The target is a GOLD domain-containing protein from Hymenobacter: MNILLFAAFALGLTSCLSTSPDTCQSTALTPVLSATGPKTIAVNQPATFTLSYEIQNGCGTFAGLQEQANTDTRLVGVNIKYDGCNCPQTVTPAQTTYTFQPTTAGTYYVRFVGSTGYLIDTLVAK

The starting binder is a nanobody, numbered sequentially along its chain: EVQLVESGGGLVQPGGSLTLSCAASGSITIIMVMAWYRQAPGKKRELVAGIGIFGSTKYMDSVKGRFTISRDNAKNSVYLQMNSLRAEDTAVYYCTAHVLGKRPEDDKIYWGQGTLVTVSS

This is the structural model for those sequences.
Amino acid sequence: MNILLFAAFALGLTSCLSTSPDTCQSTALTPVLSATGPKTIAVNQPATFTLSYEIQNGCGTFAGLQEQANTDTRLVGVNIKYDGCNCPQTVTPAQTTYTFQPTTAGTYYVRFVGSTGYLIDTLVAK
Amino acid sequence: EVQLVESGGGLVQPGGSLTLSCAASGSITIIMVMAWYRQAPGKKRELVAGIGIFGSTKYMDSVKGRFTISRDNAKNSVYLQMNSLRAEDTAVYYCTAHVLGKRPEDDKIYWGQGTLVTVSS
Repeated sequence: MNILLFAAFALGLTSCLSTSPDTCQSTALTPVLSATGPKTIAVNQPATFTLSYEIQNGCGTFAGLQEQANTDTRLVGVNIKYDGCNCPQTVTPAQTTYTFQPTTAGTYYVRFVGSTGYLIDTLVAK
Repeated sequence: EVQLVESGGGLVQPGGSLTLSCAASGSITIIMVMAWYRQAPGKKRELVAGIGIFGSTKYMDSVKGRFTISRDNAKNSVYLQMNSLRAEDTAVYYCTAHVLGKRPEDDKIYWGQGTLVTVSS
């Protein structure tokens, strides 16, 4: 799975080689490799998840989280911006946090976009 | 709701090339997999090639080395470069997208209406 991340990243760099240097930019989701956080939380208290991922080369920087949410589901992905045509081929481990605050009691499904699917954390708010 | 629109089909001579394109639009969360299927008259629909959000690919054996799948995540689009076309490649080609829902039970596979590829000899 991690090998496939290198292939997807290389395709982004290849598209830049056919145009002017100022078009060697891309933003892409990177797989969440692990997510750690609470299993239960009090209503109206923040739940914080620590997400581990990898930046695939030296041109990459964290570009924020992609979130889609409804009452009981959070779908979360990690965006990386790659900026440059000649990038050091170094994979860098990184972390970020995702926080949300349930306002009603119930079971919440926090889905993190992974390599071939998603990681699911179930959070019970009481 | 997601809509898929294919383009690029047509009539081509054996040994020729075509590029199929497909764009997804609508209420898109995250597309994990995009793929091309084909169906020739009187035959079962078969997976031609698929590509994951992070670039992993899968090809049916008979197209390996001749077809190349690629995707542009920013445009929610998938492409199939078909080279060295043969008569047996004649089929309607369908784009598919595996779209994550907000809940696991809401994950869906969407299908385009298809684009005809004819390889005449």

All structures and binding effects described here are computed predictions, not measurements.

If we introduce R103Q in the binder's CDR3, does binding go down?

Result: No, it is predicted to hold steady. Neither the arginine nor the uncharged glutamine version docks reliably, so the starting design remains the baseline.

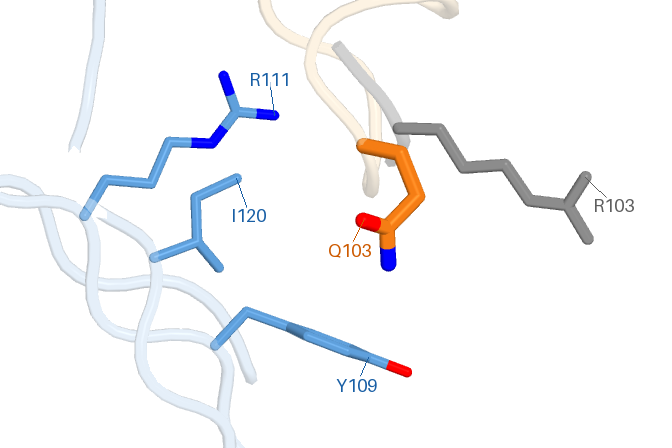
R103Q, overlaid on the variant's pose, with the old side chain gray, the new one orange and target Tyr109, Arg111 and Ile120 blue. Dashes in these pictures mark polar contacts in a single prediction; only those that persist from model to model count as bonds in the text.

Can you say whether the binder attaches better after I30F/L100H, in CDR1 and CDR3?

Result: No, it is modelled to attach about as before. Two aliphatic side chains become rings, but the binder still has no dependable placement.

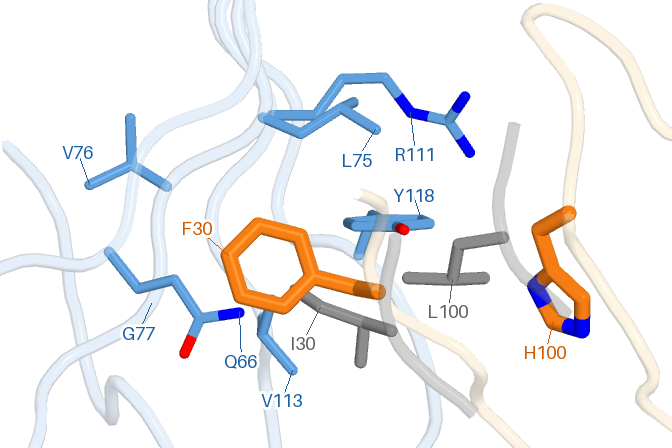
I30F/L100H, with target Gln66, Leu75, Arg111, Val113 and Tyr118.

Is the S56F variant, altered in CDR2, a weaker or stronger partner for the target?

Result: Neither, by prediction. Trading a small hydroxyl group for an aromatic ring leaves the pose uncertain.

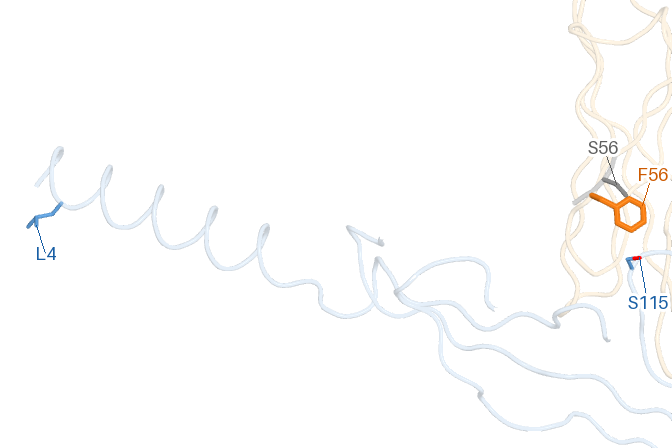
S56F, with target Leu4 and Ser115.

So if we introduce R103N in CDR3, does binding drop?

Result: No, computed binding stays level. The asparagine only grazes target Tyr109 and Arg111, apparently too lightly to matter, and is not kept.

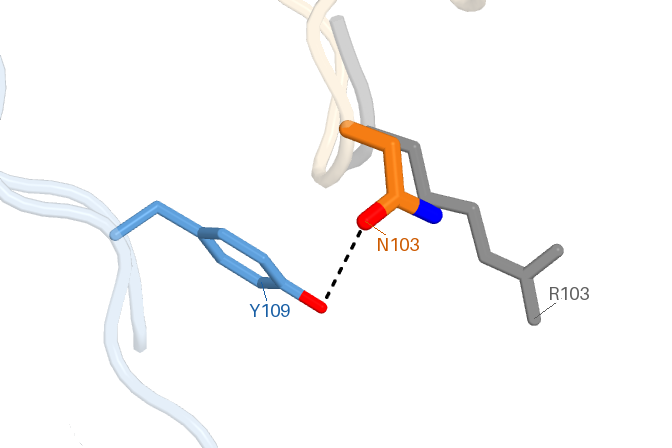
R103N, overlaid on the variant's pose, with target Tyr109.

Does the binder attach better after F54V in CDR2?

Result: No, about as before in the model. With no reliable pose for either version, this says little about what the ring might do in a formed interface.

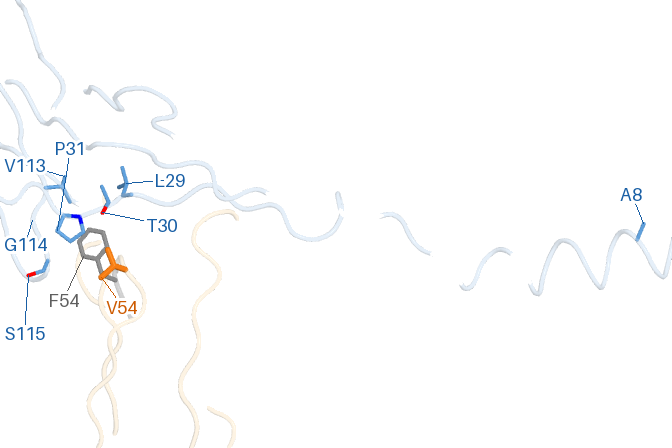
F54V, with target Leu29, Thr30, Pro31 and Val113.

Is M32W/P104E, spanning CDR1 and CDR3, a weaker or stronger partner?

Result: Apparently neither, as computed. Adding a bulky indole and exchanging rigid proline for charged glutamate leaves the docking unresolved.

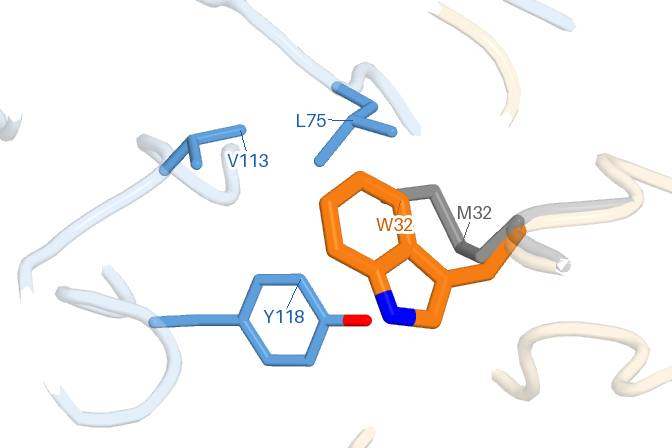
M32W, overlaid on the variant's pose, with target Leu75, Val113 and Tyr118.

If we make K102R in CDR3, does binding go down?

Result: No, it is expected to hold. One long, positive side chain replaces another without settling the pose, and the starting design is still the baseline.

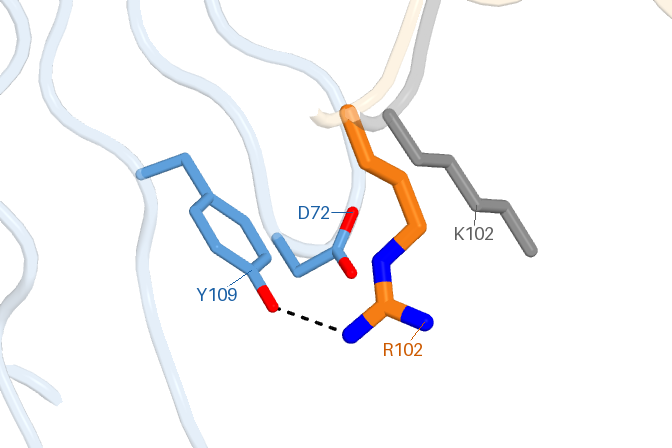
K102R, overlaid on the variant's pose, with target Asp72 and Tyr109.

Would you say the binder attaches better after I28N/K102S, in CDR1 and CDR3?

Result: Yes, it is predicted to attach better, and it now takes a defined pose. Binder Asn28 hydrogen-bonds to target Gln66 and the backbone of Glu67, while its own backbone bonds to target Gln68. Binder Ser102 rests against target Thr73 and hydrogen-bonds to it. Compact polar side chains seem to suit these polar strand residues, though neither mutation can be credited alone. Both enter the baseline.

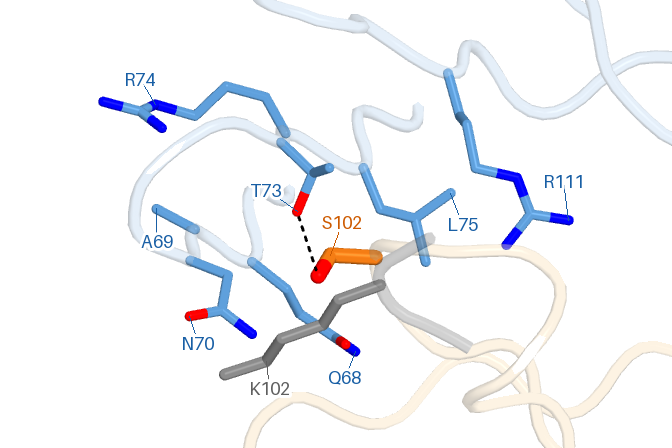
K102S, with target Gln68, Asn70, Thr73, Arg74 and Leu75.

Is S56I/T57M, in CDR2, a weaker or stronger partner than this baseline?

Result: Neither, the prediction suggests. The original residues make no lasting contact with the target. Binder Ile56 merely brushes target Ser115 and Thr116, and the methionine finds no steady partner, so the baseline stands.

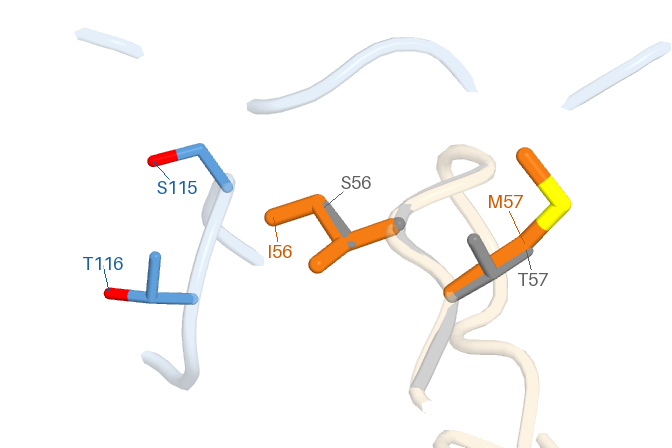
S56I/T57M, overlaid on the variant's pose, with target Ser115 and Thr116.

So if we introduce R103T in CDR3, does binding go down?

Result: Yes, predicted binding drops. Binder Arg103 lies against target Thr73 and bonds through its backbone to target Arg111, whereas threonine leaves the pose uncertain. Its short, branched side chain may support this loop arrangement poorly. The earlier neutral swaps here had no settled interface to lose. Arginine stays.

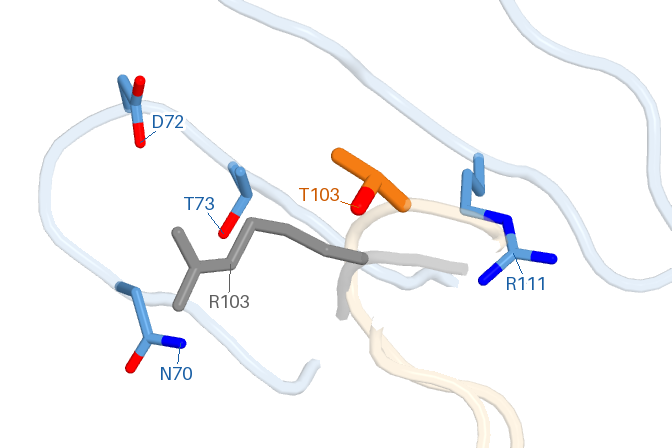
R103T, with target Asn70, Asp72, Thr73 and Arg111.

Does the binder attach better after I51V in CDR2?

Result: No, it is computed to attach about as before. Neither side chain steadily engages the target. Binder Pro104 gains contact with target Tyr118, but without a clear benefit, so the mutation is left behind.

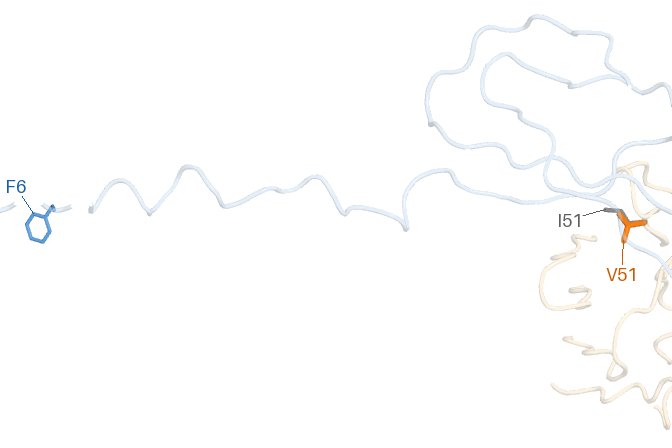
I51V, with target Phe6.

Is the I30L variant, altered in CDR1, a weaker or stronger partner?

Result: Weaker, it appears from the model. Binder Ile30 nestles among target Leu29, Gln66, Leu75 and Val113, while leucine gives no trustworthy pose. The two differ only in branching, which suggests that this mostly hydrophobic patch selects for shape. Isoleucine stays.

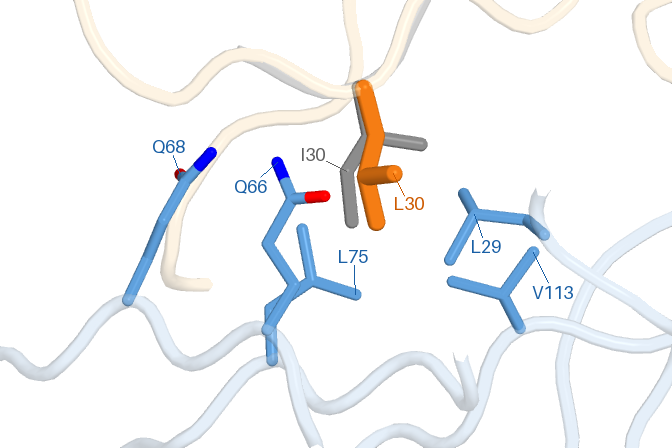
I30L, overlaid on the baseline's pose, with target Leu29, Gln66, Leu75 and Val113.

If we introduce T57F in CDR2, does binding fall?

Result: No, it is predicted to rise. Neither threonine nor phenylalanine keeps a steady hold on the target, so the contacts do not explain the gain. Phe57 joins the baseline.

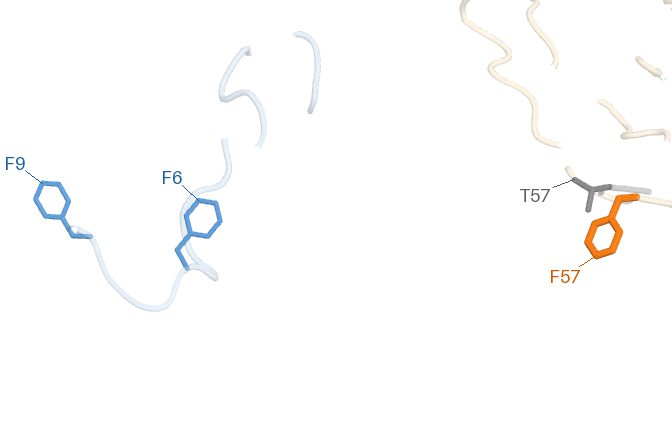
T57F, with target Phe6 and Phe9.

Can you tell whether the binder attaches better after S102T in CDR3?

Result: Yes, it attaches better in the model. In the baseline, binder Ser102 hydrogen-bonds to target Asn70. Threonine bonds to both target Asn70 and Thr73, and fits against Gln68, Thr73, Arg74 and Leu75. Its extra methyl group probably fills space while the hydroxyl keeps its polar role. Although binder Arg103 loses its backbone bond to target Arg111, Thr102 is carried forward.

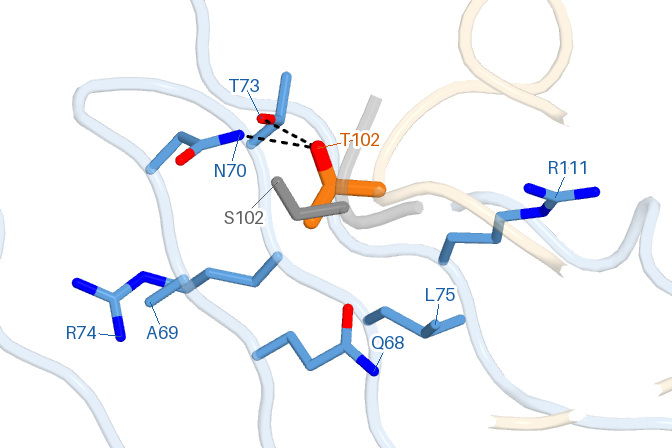
S102T, with target Gln68, Asn70, Thr73, Arg74 and Leu75.

Is the L100Y variant, altered in CDR3, a weaker or stronger partner?

Result: Much weaker, by prediction. Binder Leu100 covers target Leu75 and Val113, but tyrosine meets target Tyr118 instead. Binder Thr102 also loses target Leu75, and binder Pro104 loses target Tyr118 and Ile120. The larger ring may displace CDR3, and a new contact between binder Ile53 and target Leu29 does not compensate. Leucine stays.

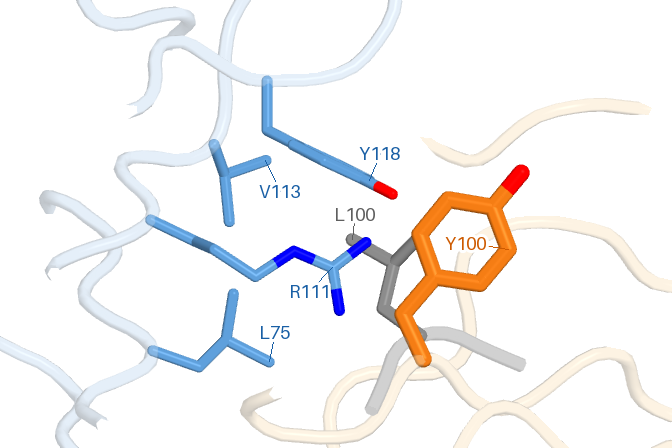
L100Y, with target Leu75, Arg111, Val113 and Tyr118.

So if we introduce T102S/R103S in CDR3, does binding go down?

Result: Yes, computed binding drops sharply. Binder Ser102 keeps the hydrogen bonds but no longer packs against target Gln68 or Leu75. Binder Leu100 loses target Val113, and binder Pro104 loses target Ile120. Meanwhile, binder Ser103 still touches target Thr73 and restores the backbone bond to target Arg111, and binder Asn28 gains a bond to the backbone of target Glu67. The added bonds seem not to repay the lost packing. Undoing S102T probably contributes, but the share due to R103S is not isolated. The baseline stands.

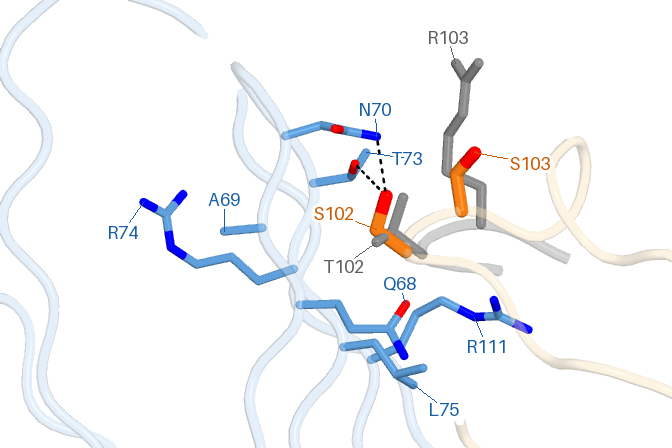
T102S/R103S, with target Gln68, Asn70, Thr73, Leu75 and Arg111.

Does the binder attach better after L100I in CDR3?

Result: No, it is expected to attach less well. Isoleucine retains target Leu75 but loses Val113, which binder Met32 now touches. Binder Pro104 also parts from target Tyr118 and Ile120. As with tyrosine, a different shape here seems to disturb packing farther along the loop, so leucine is kept.

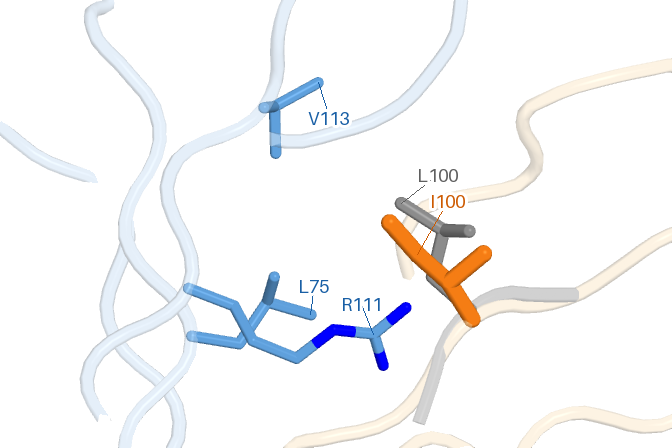
L100I, with target Leu75, Arg111 and Val113.

Is the I53F variant, altered in CDR2, a weaker or stronger partner?

Result: Far weaker, the model indicates. Binder Ile53 only skims target Leu29, yet with phenylalanine the binder no longer docks reliably. The ring may lack room, though so light a contact cannot establish the cause. Isoleucine stays.

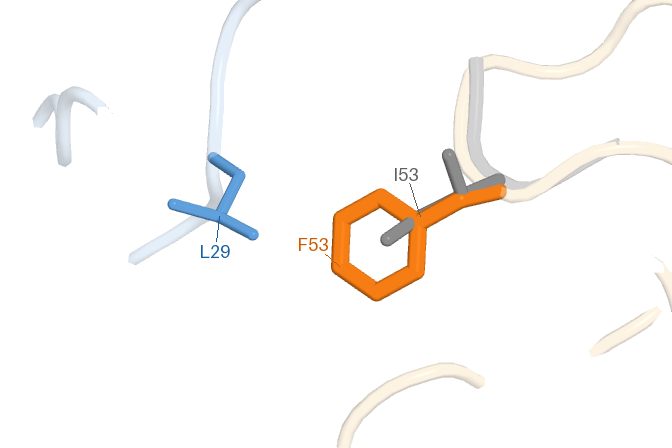
I53F, with target Leu29.

The best design carries I28N/T57F/K102T relative to the start, has a confidently modelled interface and is predicted to bind far better: EVQLVESGGGLVQPGGSLTLSCAASGSNTIIMVMAWYRQAPGKKRELVAGIGIFGSFKYMDSVKGRFTISRDNAKNSVYLQMNSLRAEDTAVYYCTAHVLGTRPEDDKIYWGQGTLVTVSS

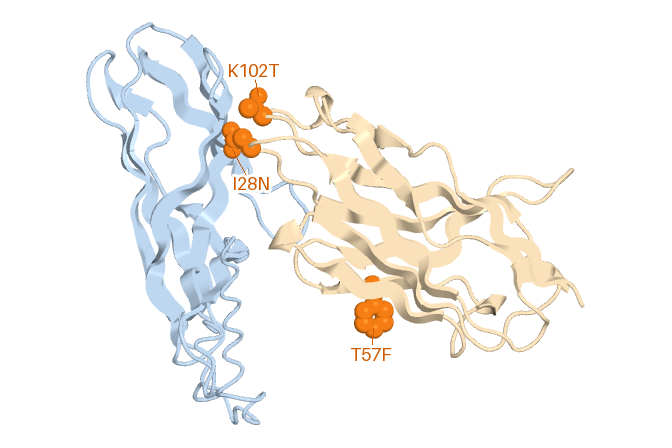
The final complex, with the target pale blue, the binder pale orange and the side chains changed by I28N/T57F/K102T as orange spheres.

The predictions favor a binder that closely fits the hydrophobic surface formed by target Leu29, Leu75 and Val113. Isoleucine is preferred at binder position 30 and leucine at 100, where even their isomers fare worse. Binder Phe54 extends this coverage over target residues 29 to 31 and 113 to 115, while binder Met32 lies against target Ser115 and Thr116.

Along the polar stretch from target Gln66 to Thr73, the predictions favor compact polar residues. Threonine, which both packs and hydrogen-bonds, is the best residue tried at binder position 102. Binder Asn28 bonds through its backbone to target Gln68, although its separate contribution is untested.

Around target Arg111, binder Gly101 supplies a backbone hydrogen bond, Asp107 a salt bridge, and Pro104 packing that extends to target Tyr118 and Ile120. These roles, like those of binder Met32 and Phe54, rest on the modelled structure alone. The predictions also favor keeping binder Arg103 against target Thr73 and, for reasons the contacts do not reveal, phenylalanine at binder position 57. They argue against bulky rings at binder positions 53 and 100, against shortening 102 and 103 together, and against giving up close packing for extra hydrogen bonds.